A tyrosine on a helix of the target, a KTSC domain-containing protein from Bacteroidota, marks a binding site that also takes in the loops nearby. A 94-residue helical minibinder lies against this surface.

Target sequence: MRVIDTIPHPSMSIQIFLWNNKYIVKFEAGPMEQHFKFPVEDIPSLEHLKNIINTDFIEKVRIRFNDMYQQLIDINFGKPTNS

Starting binder sequence: SERRRRLIQRDIRIFLFLLEQALDRRAERLGISEAEALRRFGRAMERARREFARRLEGLASLDPARVAALMEEVLRSNGFGEAARDHRRFARDQ

Structure prediction before any mutation:
Amino acid sequence: MRVIDTIPHPSMSIQIFLWNNKYIVKFEAGPMEQHFKFPVEDIPSLEHLKNIINTDFIEKVRIRFNDMYQQLIDINFGKPTNS
Amino acid sequence: SERRRRLIQRDIRIFLFLLEQALDRRAERLGISEAEALRRFGRAMERARREFARRLEGLASLDPARVAALMEEVLRSNGFGEAARDHRRFARDQ
Repeated sequence: MRVIDTIPHPSMSIQIFLWNNKYIVKFEAGPMEQHFKFPVEDIPSLEHLKNIINTDFIEKVRIRFNDMYQQLIDINFGKPTNS
Repeated sequence: SERRRRLIQRDIRIFLFLLEQALDRRAERLGISEAEALRRFGRAMERARREFARRLEGLASLDPARVAALMEEVLRSNGFGEAARDHRRFARDQ
């Protein structure tokens, strides 16, 4: 699976892959990832896909990462608590 | 080198992520909006990011332990101590 493009972001890695006739958009922030898969037949072009992955879409992904990170904090990232 | 530049960019991205998490937690704890939290703490965040970037680019070696120690130091000295503790675990996972 090969990276075919990226979308710049200051605090998240946003990469686009082409695999098994799907565009895979991978968001990575810290210990977490979110993946979105789009059948190639539904996406006219890479440019169109990048227009779909717009500021509002990206912000919603970032907000979900905030919740996911809090979930990890609540369990101390799986480590024992010293008390 | 191009590899060094990519590693620096990745580490700055990770550092900014830690700052954003610290901001979100403060906003929730204080019962204020993210926008208000940015108004209150945004200058401190920007100063921390610039200090980290400057010092990271000055390191002779970008090994994970040295970068993690730098992240912790810069976060703590700029008032983001909670994020410094979280970053230690985060850096090892990278």

Nothing here was measured: all structures and outcomes are computed predictions. Each mutant changes the binder and is compared with the baseline, the best design so far, which at first is the starting sequence.

Is the Q21->T mutant predicted to bind more tightly than the baseline? No, less tightly. Q21, on binder helix 1, hydrogen-bonds to target N66 and rests against that tyrosine, Y69. Threonine is shorter and branches near the backbone, so it may reach poorly and suit the helix less. The mutant cannot be placed reliably on the target, so its contacts are unknown.

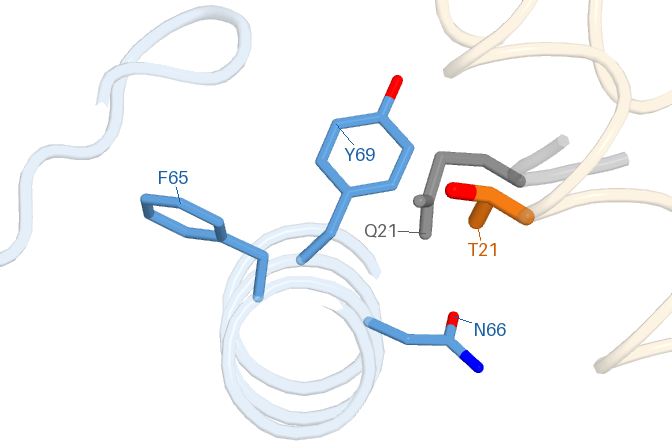
Q21->T beside target F65, N66 and Y69, with the old side chain gray, the new one orange and target residues blue. The close-ups each come from a single predicted structure, whose polar contacts are dashed; some don't hold up in repeat predictions, and the text doesn't count them.

What is the predicted consequence of R89->A? Reduced binding. R89, on binder helix 4, hydrogen-bonds to target N76 and lies against target K79. Alanine has neither the length nor the polar tip to do this, which may be why no dependable binding arrangement emerges.

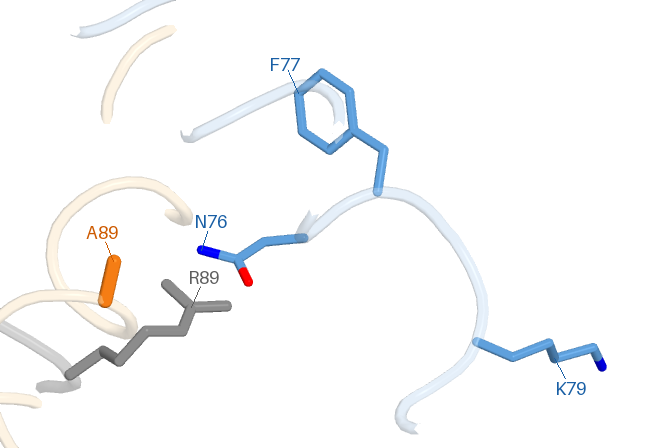
R89->A beside target N76, F77 and K79.

If R13->N and D86->I are introduced together, is binding expected to drop? Yes, it is predicted to fall. In the baseline, R13 on helix 1 lies along target S11, M12 and S13, while D86 on helix 4 meets target F77. The mutant's placement is uncertain, and the blame cannot be divided between the two replacements.

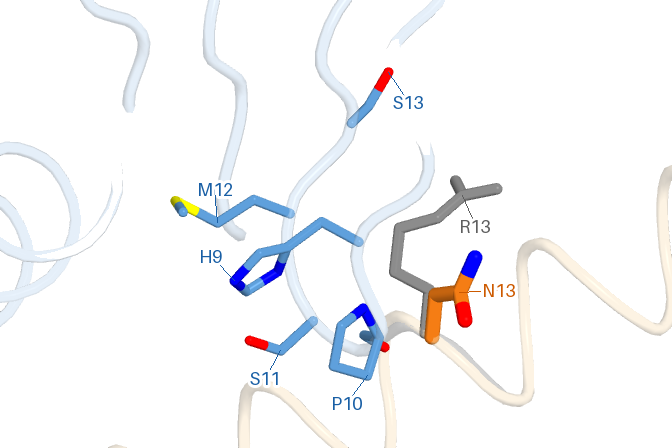
R13->N, overlaid on the baseline's pose, near target H9 through S13.

Should I14->F be avoided? No, it boosts predicted binding. I14, on binder helix 1, has no lasting contact with the target, whereas phenylalanine reaches target A29, G30, P31 and Y69. A broad ring plausibly suits this patch, where small residues leave room beside a proline and an aromatic side chain.

The binder also shifts. Its F17 trades target G30 for F65, its L18 meets target Y69, and its E20 meets target R62. At target N66, the hydrogen bond from binder Q21 and the packing from binder D24 are lost. The baseline now carries F14.

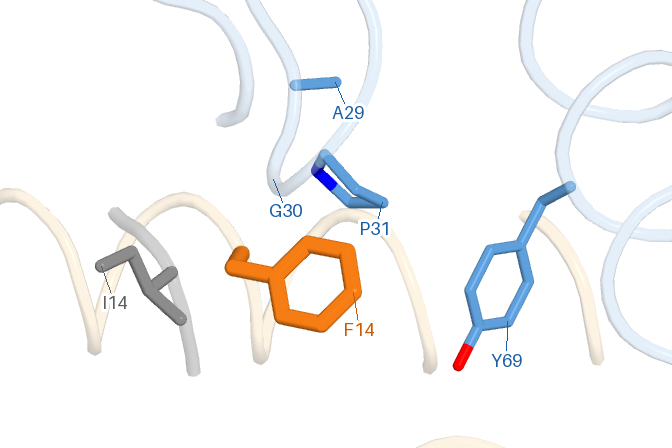
I14->F beside target A29, G30, P31 and Y69.

Is R13->Y with E20->P a gain, a loss or neutral? A large predicted loss. Binder R13 now covers target P10, S11 and M12, and binder E20 makes a hydrogen bond to target S11 and a salt bridge with target R62. Proline can make neither bond and tends to disrupt a helix, but tyrosine may also be at fault. The mutant has no trustworthy pose to settle the matter.

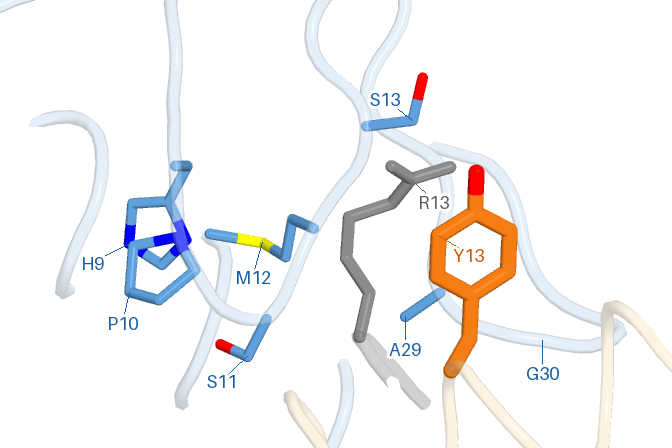
R13->Y, overlaid on the baseline's pose, near target H9 through S13, A29 and G30.

Does the F14->N mutant hold the target more tightly than the baseline does? No, its computed binding is weaker. Asparagine gives up the ring's contacts with target A29, G30, P31 and Y69, and the neighboring contacts revert to those seen with isoleucine. This reversal supports the idea that the ring determines how helix 1 sits.

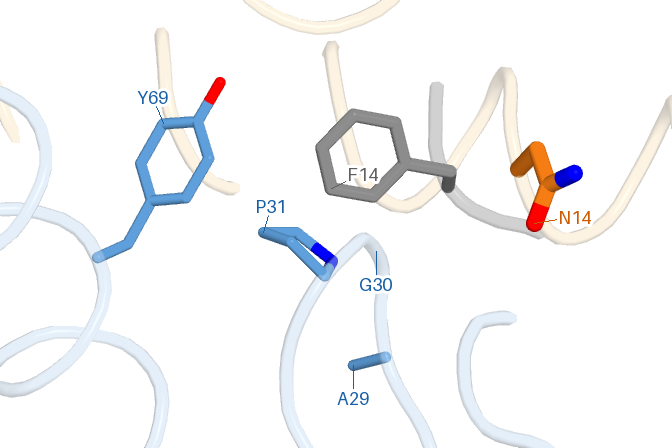
F14->N beside target A29, G30, P31 and Y69.

How is the effect of F90->A best summarized? As enhanced predicted binding. F90, on binder helix 4, touches target P31, Y69 and L72. Alanine keeps the latter two and adds target I73, which binder R89 now meets as well. Removing bulk may let helix 4 settle more comfortably against the target's helix. A90 joins F14 in the baseline.

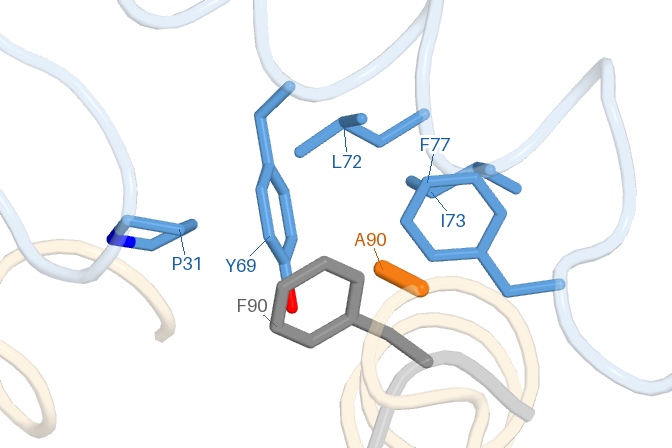
F90->A beside target P31, Y69, L72, I73 and F77.

Suppose E34->R is introduced: is binding predicted to drop? No, it should stay about level. E34, on binder helix 2, is near the negative target E59, and arginine is near the positive target R62, so one likely repulsion replaces another. Binder A90 also loses touch with target Y69, L72 and I73, at no evident cost. The baseline keeps E34.

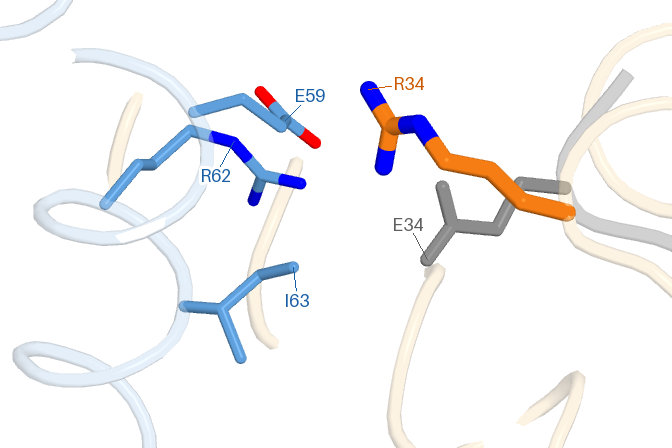
E34->R beside target E59, R62 and I63.

Is R89->K a replacement to avoid? Not necessarily, as it is predicted to be neutral. In this baseline, binder R89 leans on target I73, and lysine does the same. The long hydrocarbon stem they share, which alanine lacks, may be enough here. R89 stays.

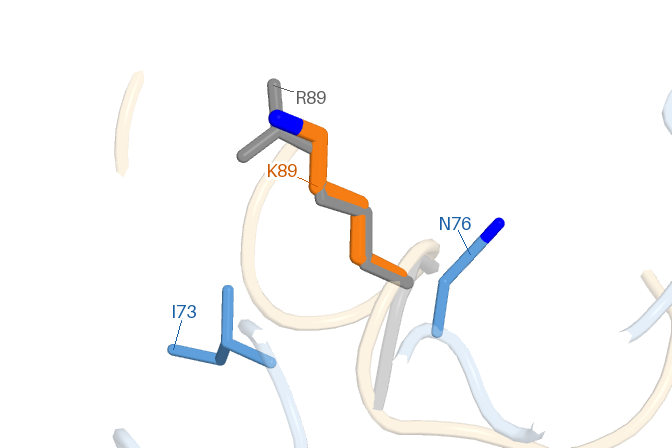
R89->K beside target I73 and N76.

Does F14->L with R89->P count as a gain, a loss or neutral? A heavy loss of predicted binding, with no reliable docking arrangement. Leucine lacks the flat face that binder F14 presents to target A29, G30, P31 and Y69. Proline may distort helix 4 where binder R89 meets target I73. Either or both could be responsible.

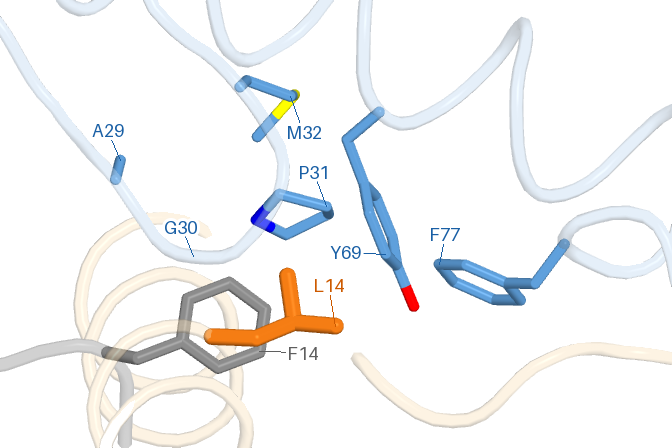
F14->L beside target A29 through M32, Y69 and F77.

Does the mutant combining R13->L and F14->Q bind more tightly than the baseline? No, it is predicted to bind far less tightly. These adjacent binder positions normally cover target P10 through S13 and the target patch around G30. One loses its charge and reach, the other its ring, and the complex is too uncertain to show which matters more.

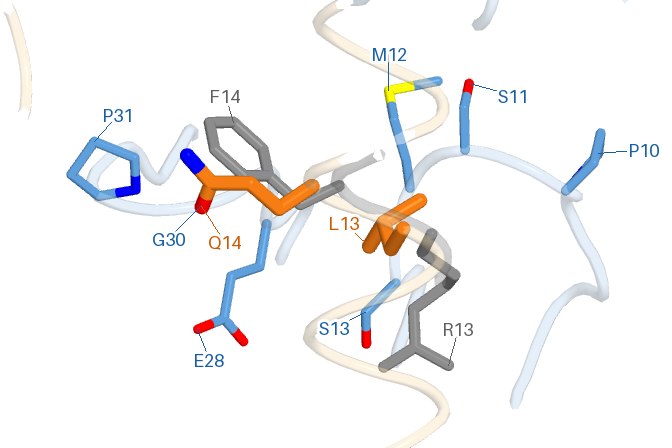
R13->L and F14->Q, overlaid on the baseline's pose, near target P10 through S13, E28, G30 and P31.

What does D93->A mean for binding? Predicted binding is essentially unaltered. D93, in the binder's terminal loop, makes no persistent contact, and alanine only grazes target L72 and I75. The position seems too peripheral to matter much, and the replacement is not kept.

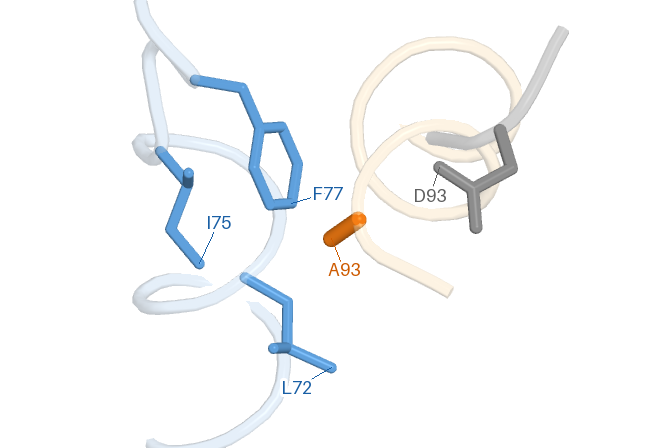
D93->A near target L72, I75 and F77, with the old binder overlaid on the new pose.

With R13->L introduced alone, is binding expected to drop? Yes, it is predicted to drop sharply. Leucine still touches target S11 and S13 but misses target P10 and M12. Binder L16 also leaves target P10, and binder Q21 leaves target Y69. A new salt bridge from binder R10 to target E28 does not compensate. Arginine's long, flexible chain may be what spans this partly polar stretch, and its loss could by itself account for the result with F14->Q.

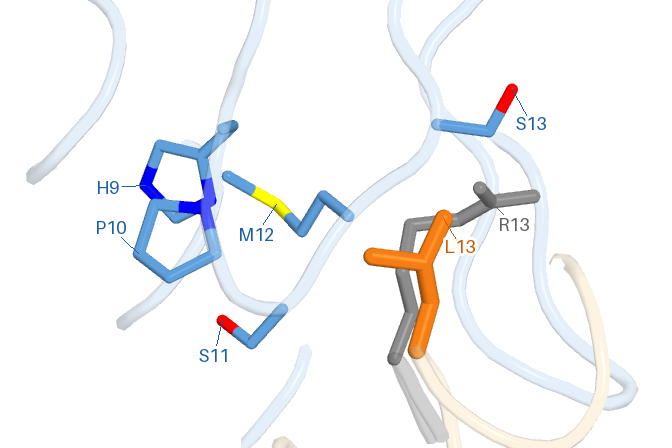
R13->L beside target H9 through S13.

Should F17->T be avoided? Yes, computed binding falls steeply. F17, on binder helix 1, nestles among target A29, M32, F65 and Y69, a largely hydrophobic cluster. Small, polar threonine would probably leave that space unfilled, and the mutant finds no convincing position on the target.

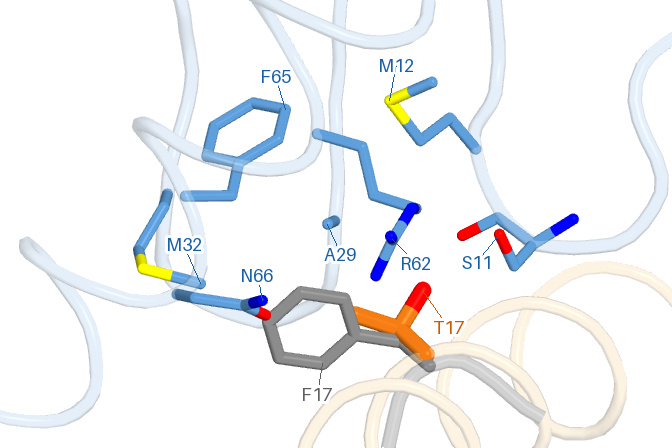
F17->T, overlaid on the baseline's pose, near target M12, A29, M32, F65 and N66.

Which describes R92->K: gain, loss or neutral? Neutral, by prediction. R92, in the binder's terminal loop, rests on target F77 and hydrogen-bonds to its backbone. Lysine keeps the contact without the bond, suggesting that this bond at the rim adds little. The baseline retains R92.

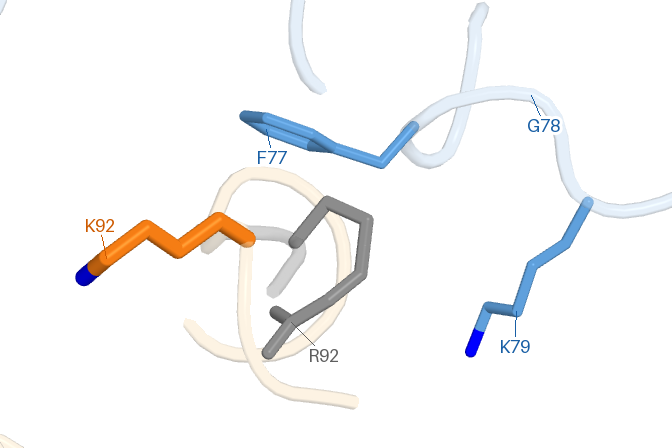
R92->K beside target F77, G78 and K79.

Is the H87->V mutant expected to bind more tightly than the baseline? No, about as tightly. H87, on binder helix 4, only brushes target Y69, and valine makes no consistent contact. Binder A90 moves from target Y69, L72 and I73 to F77, and binder A90 and R92 gain backbone hydrogen bonds with target K79. This end of the binder appears to have more than one comparable resting place. H87 stays.

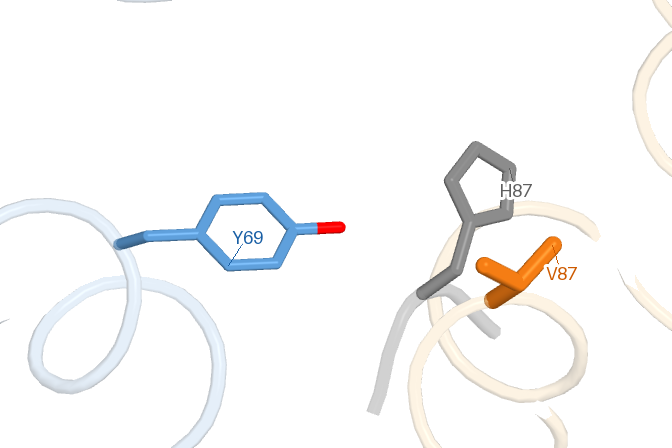
H87->V beside target Y69.

What is the consequence of pairing Q21->F with E34->R? Greatly enhanced predicted binding. Binder Q21 touches target N66 and Y69 and hydrogen-bonds to the backbone of the former. Phenylalanine forgoes the bond but covers target N66, Y69, Q70 and I73, along successive helical turns. Binder R34 again sits near the like charge of target R62.

Because E34->R alone is neutral on the same baseline, the ring probably supplies the gain. Together with the poorer result for threonine, this suggests that position 21 rewards broad coverage more than hydrogen bonding. Both replacements enter the baseline.

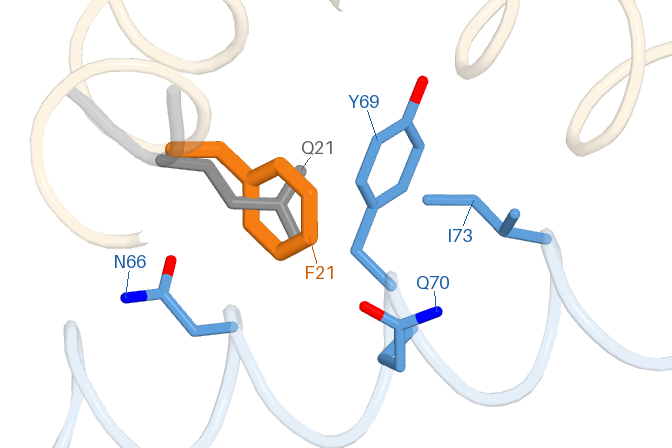
Q21->F beside target N66, Y69, Q70 and I73.

Assuming L16->S is introduced, is binding predicted to drop? No, it is expected to hold about level. L16, on binder helix 1, touches target P10 and S11. Serine keeps only the latter contact, and binder E20 loses its hydrogen bond to target S11. Neither lost interaction seems essential, and L16 is retained.

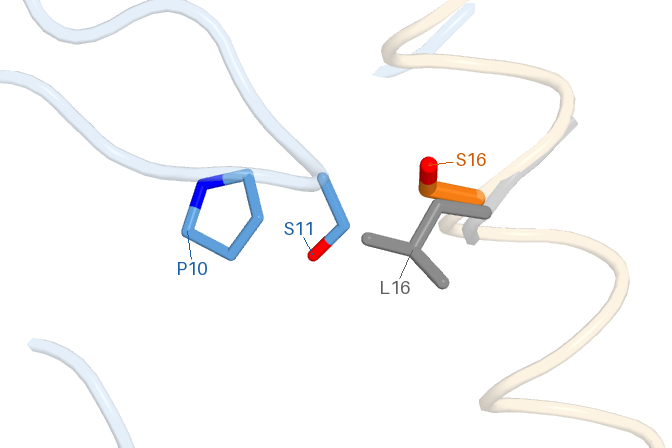
L16->S beside target P10 and S11.

The best design overall carries I14->F, Q21->F, E34->R and F90->A. It is predicted to bind far better than the starting sequence, and its interface is modelled with confidence.

Final binder sequence: SERRRRLIQRDIRFFLFLLEFALDRRAERLGISRAEALRRFGRAMERARREFARRLEGLASLDPARVAALMEEVLRSNGFGEAARDHRRAARDQ

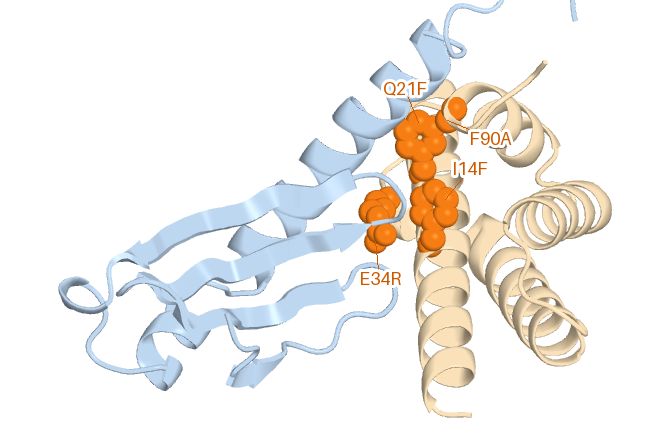
The final complex, with the target pale blue, the binder pale orange and the side chains that differ from the start as orange spheres.

For this target, the predictions favor a row of aromatic rings on binder helix 1, all touching target Y69. Binder F14 covers target A29 through P31, binder F17 reaches target M32 and F65, and binder F21 lies along the target helix from N66 to I73. They also favor arginine at binder position 13, spanning target P10 through S13. Binder D24 and R25 add polar contacts with target R62, N66 and Q70, though their worth is untested.

On binder helix 4, the predictions favor a small residue at 90 and a long one, arginine or lysine, at 89. Binder positions 16, 34, 87, 92 and 93 tolerate the replacements tried. The predictions argue against small or polar residues at 14, 17 and 21, leucine at 13 and a bulky ring at 90. Proline in the contacting helices is probably best avoided too, although it appears here only alongside other replacements.